# Mutational analysis of a minibinder against a TetR-family regulator

The target is a TetR-family transcriptional regulator from Enterobacteriaceae. Its site is a largely helical surface, engaged by a 77-residue minibinder.

Target sequence: MSTYDKILRLTDTLIQQRGFLGFSYADLEKEIGIRKASIHHHFPGKTDLGLAYCEYKTGVFSQLDAALHDIPPGVQRLRAYLDAFAGCAEREEMCGVYAMLSDSHQFSSELQKAVSRLAQTEMLILKKRPCFRAEKRRAQVCRPS

Starting binder: SEFARRVRRQLERVARRFPGERDPEIAALAILNALLPPIGRHAKRKGRPVSEVRDELIEILLNSRDPRDDVFRYLAA

Modelled complex:
């Protein structure tokens, strides 16, 4: 696992525990055992780390989407979706997306937009799987053109 | 109560972020994601595993006429 990936995984943990504004590169340095200069090489500023985190979490949601694909529509798929957050609940932590949303008014405009797109990714997964509630629903739409 | 006030504040923050979401299932799931710490605290307070609380919330989401309010009442009890 690359240093880049190790930084992002630890960042996810810290965001869930403390929020994005609640930790610094010094915390990352201490936990990973690498120098701040190496962290700054990958992420020159904290906004850059936040942007990379949003991309990382988009990948996590893509993995969730793929896992849900293999589960029949209905209660079992809904259970699997909620199970992805069971660890957060057990630790009494927010999910990373919600933690980012909670502080987002304090972020740069660029990071605010990235967090908004990330939050919409979760909603798009649920809409892309239209059978959670209406498992017999057909997705055909007739439009005048 | 202070617990109910915190849950309401979290719901208001989610609502501000997703104005006008009309799909009640998606809205309820977004609320559940915002409420993960209260879900954990509810499970601990009631001496129940998180998986049991999740299963009861799933029943509310699938069977309730007003899932948003029923999730709130469940977690506040």
């Amino acid at each position: 696992m690359s240093t880049y990936d190790k930084i992002l995984r630890l960042t996810d943990t810290l965001i869930q525990q403390r929020g994005f504004l609640g930790f610094s590169y010094a915390d990352l340095e201490k936990e990973i055992g690498i120098r701040k200069a190496s962290i700054h090489h990958h992420f020159p500023g904290k906004t850059d780390l936040g942007l990379a985190y949003c991309e990382y979490k988009t990948g996590v949601f893509s993995q969730l989407d793929a896992a849900l694909h293999d589960i029949p529509p209905g209660v079992q798929r809904l259970r699997a979706y909620l199970d992805a957050f069971a660890g957060c609940a057990e630790r009494e932590e927010m999910c990373g997306v919600y933690a980012m949303l909670s502080d987002s008014h304090q972020f740069s405009s660029e990071l605010q937009k990235a967090v908004s797109r990330l939050a919409q990714t979760e909603m798009l997964i649920l809409k892309k799987r239209p059978c959670f509630r209406a498992e017999k629903r057909r997705a055909q739409v007739c439009r005048p053109s | 109560s202070e617990f109910a006030r915190r849950v309401r504040r979290q719901l208001e923050r989610v609502a501000r972020r997703f104005p006008g979401e009309r799909d009640p299932e998606i809205a309820a799931l977004a609320i559940l994601n915002a409420l993960l710490p209260p879900i954990g605290r509810h499970a601990k307070r009631k001496g129940r595993p998180v998986s049991e609380v999740r299963d009861e919330l799933i029943e509310i989401l699938l069977n309730s006429r007003d899932p948003r309010d029923d999730v709130f009442r469940y977690l506040a009890a």

Binder helices 2 and 3 lie against hydrophobic target residues, including L78, L82 and F85, bordered by the charged R79 and D83 and a loop running from E92 to C95. All structures and changes in binding described here are predictions, not measurements. Each step mutates the parent sequence, the best design so far, and only improvements are carried forward.

## L to E at position 62

Changing L to E at position 62 is predicted to be neutral. This helix 3 leucine has no stable target contact, and glutamate only grazes target V75, so little seems at stake.

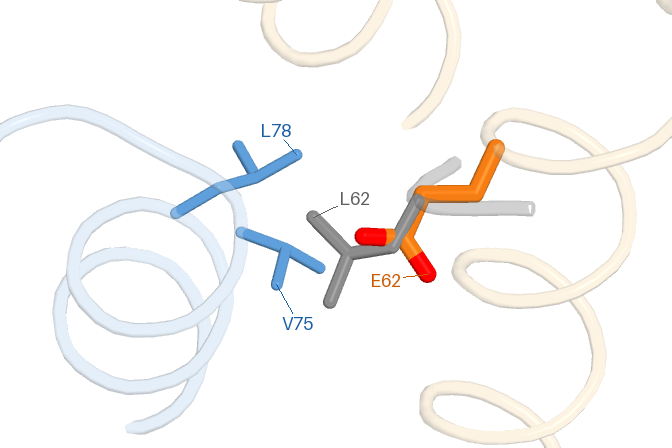
L to E at position 62 near target V75 and L78, with the old side chain gray, the new one orange and target residues blue. The close-ups each come from a single predicted structure, whose polar contacts are dashed; the description keeps to bonds found in a majority of the models.

## L to A at position 29

With L to A at position 29, the design is predicted to bind far better and becomes the parent sequence. The helix 2 leucine contacts target L78, Y81, L82 and L126, whereas alanine touches only Y81. Binder R54 also gains a hydrogen bond to the backbone of target R79. Leucine may crowd this spot, with a methyl group letting the helices settle together.

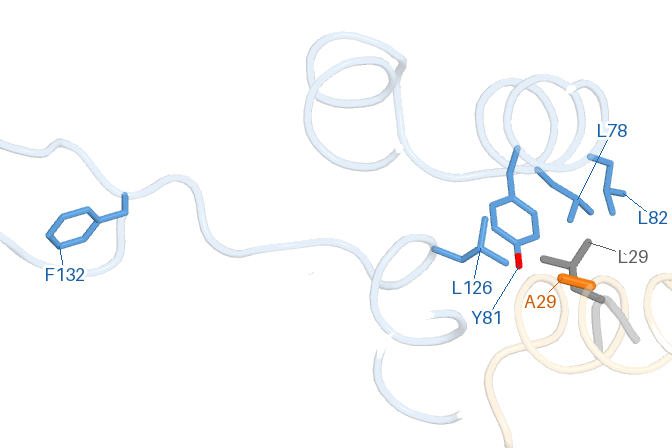
L to A at position 29, with target L78, Y81, L82 and L126.

## P to Y at position 37

Mutating P to Y at position 37 gives a far poorer predicted binder. Proline, in helix 2, rests against target loop residues E92, E93 and M94; tyrosine keeps only E92. The compact ring probably fits the loop in a way the long aromatic side chain cannot.

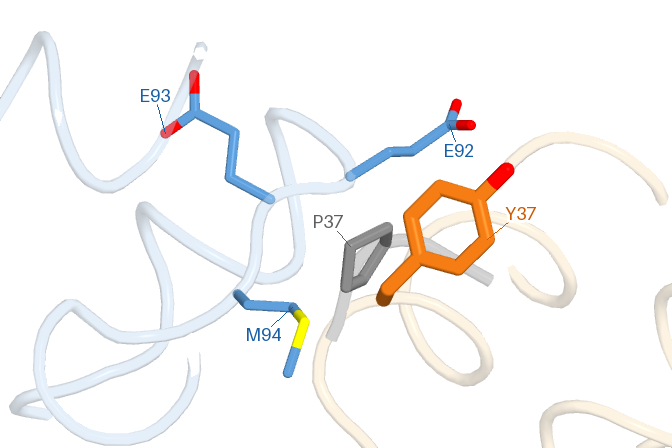
P to Y at position 37, beside target E92, E93 and M94.

## L to A at position 36 and D to Q at position 55

Together, L to A at position 36 and D to Q at position 55 come out far behind in the prediction. The helix 2 leucine spans target F85, A89 and C95, while alanine reaches only A89. In helix 3, a salt bridge to target R79 becomes a hydrogen bond. Either loss could contribute, and this step does not separate them.

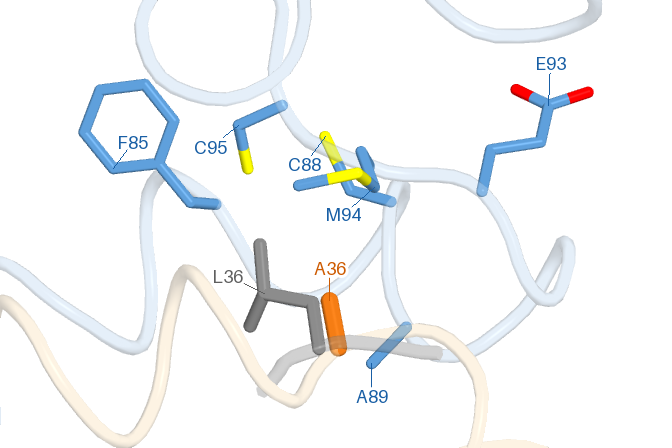
L to A at position 36, facing target F85, A89 and C95.

## L to P at position 36

The mutation of L to P at position 36 is predicted to be strongly deleterious. No reliable bound arrangement emerges. Proline presumably gives up leucine's packing and, lacking a backbone amide hydrogen, may distort helix 2 beside the existing P37.

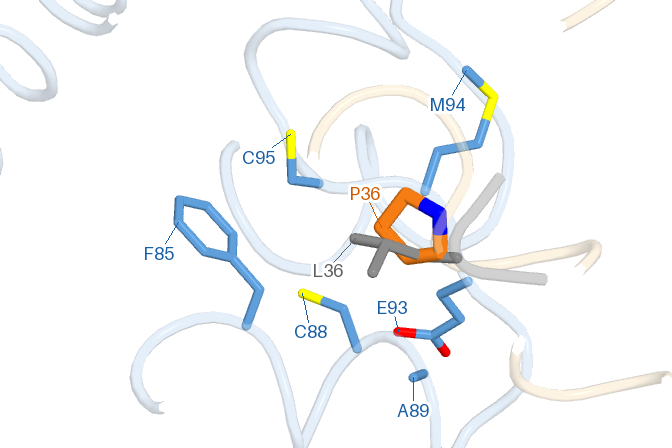
L to P at position 36, superimposed on the parent's pose near target F85, A89 and C95.

## K to R at position 44 and R to V at position 54

Combining K to R at position 44 with R to V at position 54 leaves predicted affinity about the same. In helix 2, R44 preserves the salt bridge to target E92 and adds a hydrogen bond to the E90 backbone. In helix 3, valine still touches target L82 but loses the D83 salt bridge and the R79 backbone bond. It also removes a positive charge near R79, so gains and losses may cancel.

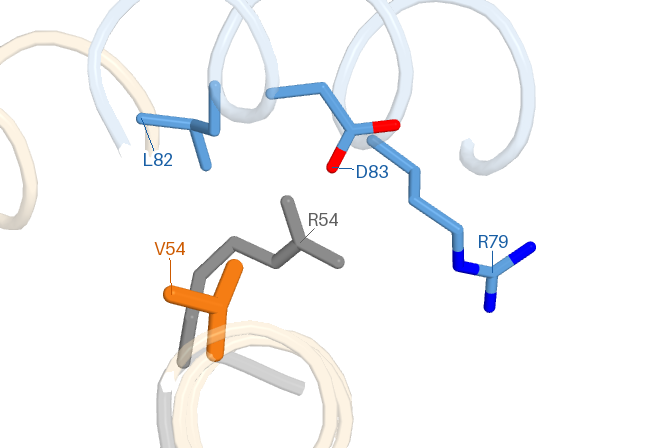
R to V at position 54, with target R79, L82 and D83.

## N to H at position 33

Exchanging N to H at position 33 makes little difference to predicted binding. This helix 2 asparagine hydrogen-bonds to target Y81 and E122. Histidine loses the Y81 bond, but keeps the E122 bond and packing against F85 and Y98, and adds C95. Either polar side chain appears to serve.

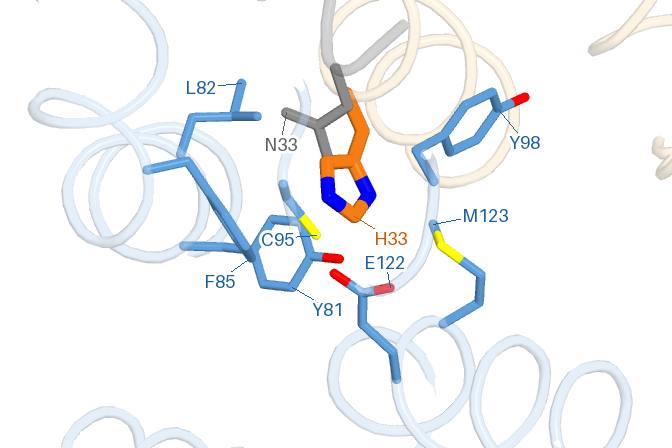
N to H at position 33, among target Y81, F85, C95, Y98 and E122.

## L to G at position 36

Predicted affinity is much lower with L to G at position 36. Packing against target F85, A89 and C95 dwindles to glancing contact with A89 and E93, and glycine may also loosen the helix. Alongside the alanine and proline variants, this suggests that the patch needs a substantial hydrophobic side chain.

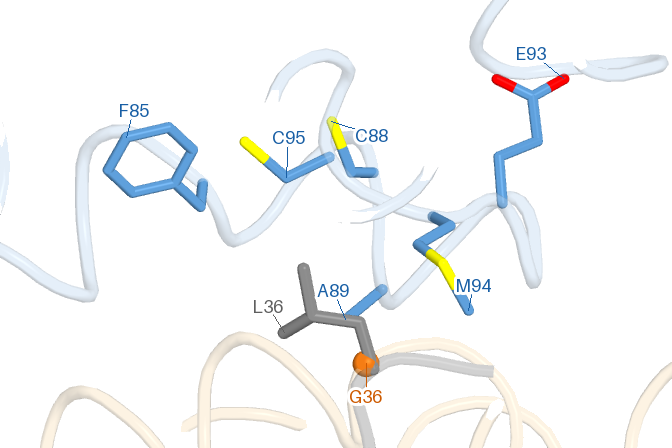
L to G at position 36, with target F85, A89, E93 and C95.

## R to Y at position 54

The variant with R to Y at position 54 comes out level in the prediction. Tyrosine forfeits the salt bridge to target D83, but lies against L82 and A86 and hydrogen-bonds to their backbones, which plausibly compensates.

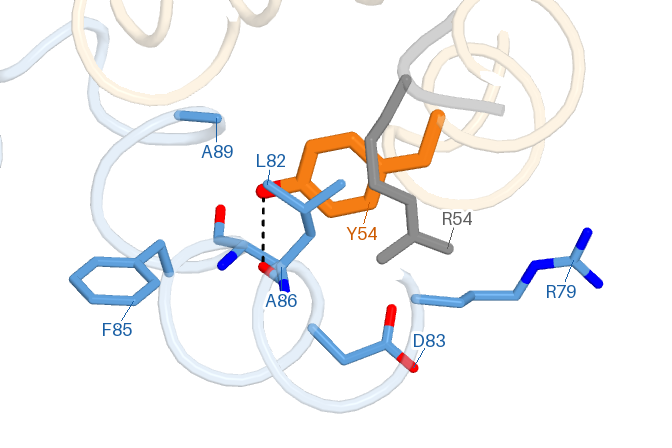
R to Y at position 54, near target L82, D83 and A86.

## Q to R at position 10 and A to Q at position 30

Pairing Q to R at position 10 with A to Q at position 30 yields a better predicted binder, and both enter the parent sequence. Position 10, in helix 1, goes from brushing target M94 and S102 to brushing M94 alone. In helix 2, glutamine packs against target M123, which alanine scarcely reaches, while binder F18 loses that contact. The longer reach may help, but neither mutation is isolated.

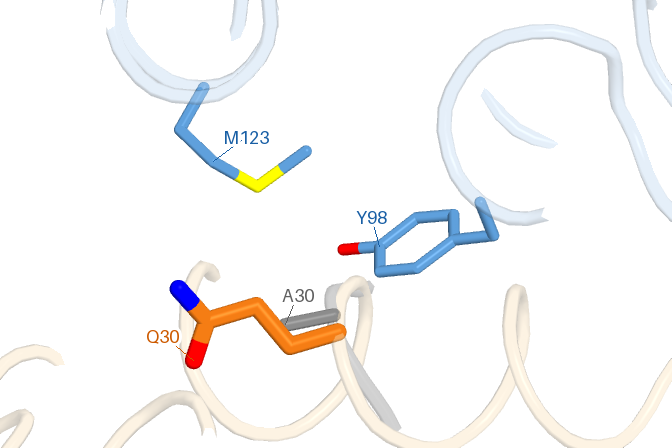
A to Q at position 30, beside target Y98 and M123.

## R to L at position 54

Changing R to L at position 54 has no clear effect on predicted affinity. Leucine trades contact with target L82 and the D83 salt bridge for packing against A86, again suggesting that the bridge is dispensable.

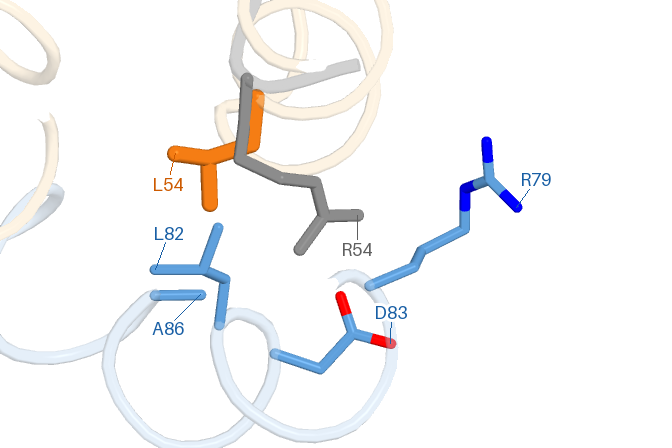
R to L at position 54, with target L82, D83 and A86.

## Q to A at position 30 and L to D at position 32

A design carrying Q to A at position 30 and L to D at position 32 is predicted to bind far worse. It cannot be placed reliably on the target. In the parent sequence, these helix 2 residues contact target M123 and L82, respectively. Burying a carboxylate against L82 is a likely cost, since earlier designs accommodate A30, although the two effects are not separated.

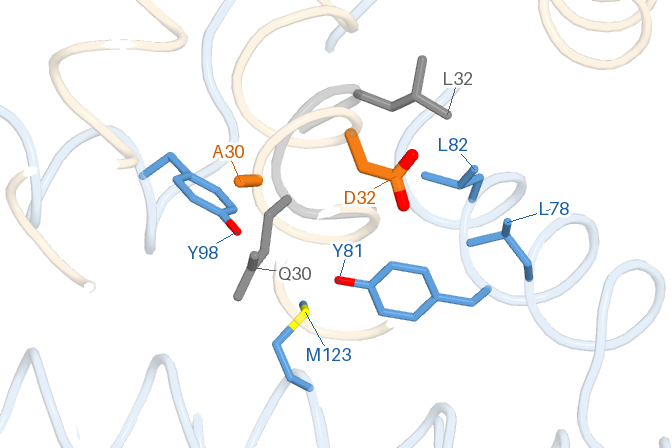
Q to A at position 30 and L to D at position 32, overlaid on the parent's pose near target L82 and M123.

## I to L at position 58

The mutation of I to L at position 58 is predicted to be neutral. This helix 3 residue keeps target L78 but loses R79 and L82. New hydrogen bonds to the target backbone elsewhere may offset the loss.

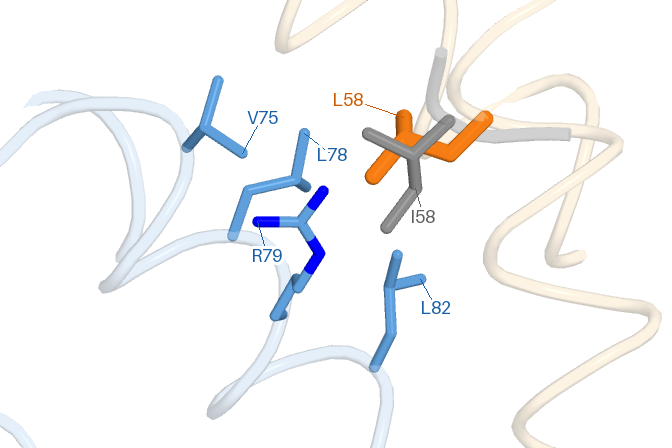
I to L at position 58, against target L78, R79 and L82.

## E to I at position 25

Mutating E to I at position 25 is predicted to be beneficial, and the variant becomes the parent sequence. Glutamate, early in helix 2, touches target G74 and L78; isoleucine adds V75 and L126. A branched hydrocarbon probably suits this nonpolar patch better than a charge does. Binder R17 also gains a hydrogen bond to the backbone of target L101.

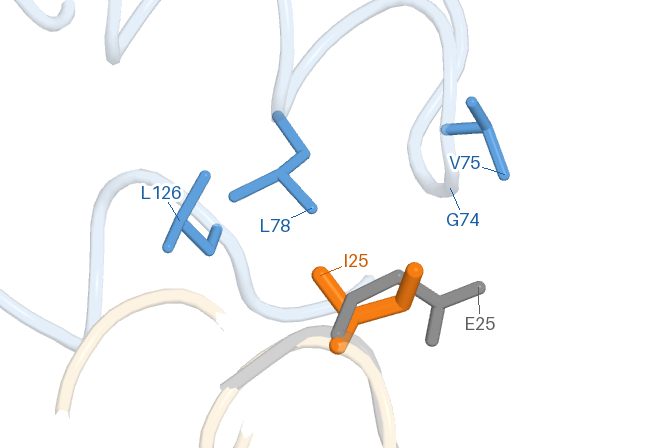
E to I at position 25, among target G74, V75, L78 and L126.

## I to V at position 58

Predicted binding is essentially unchanged by I to V at position 58. The shorter side chain retains target L78 and loses L82, while binder L62 picks up target V75. As with leucine, reaching L82 from here seems optional.

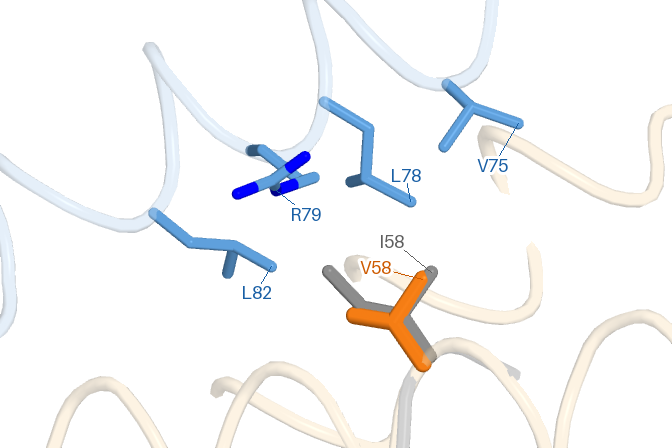
I to V at position 58, with target V75, L78 and L82.

## I to W at position 39 and G to R at position 40

Introducing I to W at position 39 and G to R at position 40 sharply lowers predicted affinity. Both original helix 2 residues skim target A89. Tryptophan finds no lasting contact, whereas arginine hydrogen-bonds to the A89 backbone and forms a salt bridge with target E90. Meanwhile, binder L36, P37 and R41 lose packing against target C95, M94 and E92, respectively. Added bulk from either mutation may lift the helix off the loop.

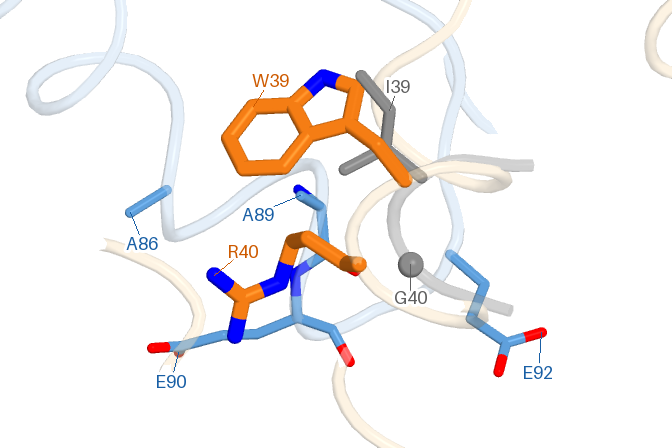
I to W at position 39 and G to R at position 40, near target A89, E90 and E92.

## The final design and what the target favors

The best design combines Q to R at position 10, E to I at position 25, L to A at position 29 and A to Q at position 30. It is predicted to bind far better than the start, with a confidently modelled interface.

Final binder: SEFARRVRRRLERVARRFPGERDPIIAAAQILNALLPPIGRHAKRKGRPVSEVRDELIEILLNSRDPRDDVFRYLAA

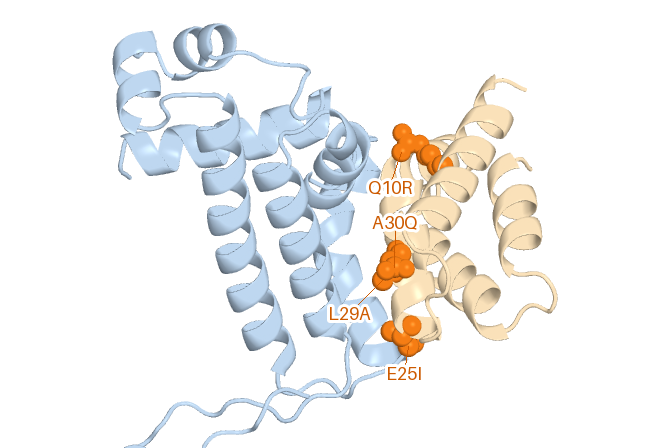
The final complex, with the target pale blue, the binder pale orange and side chains that differ from the start as orange spheres.

The predictions favor an interface carried by a closely fitting helix 2: a hydrophobic residue at binder position 25, a small one at 29, leucine at 36 and proline at 37 against the target loop. Leucine at 32 and the combination of R10 and Q30 are also favored, though only on evidence from paired mutations. Position 33 accepts asparagine or histidine. Helix 3 is more permissive, tolerating varied chemistry at 54 and any of the tested aliphatic residues at 58.

The predictions argue against shrinking position 36 or placing a bulky aromatic at 37, and probably against a negative charge at 32 or added bulk across 39 and 40. On this surface, fit appears to matter more than additional contacts.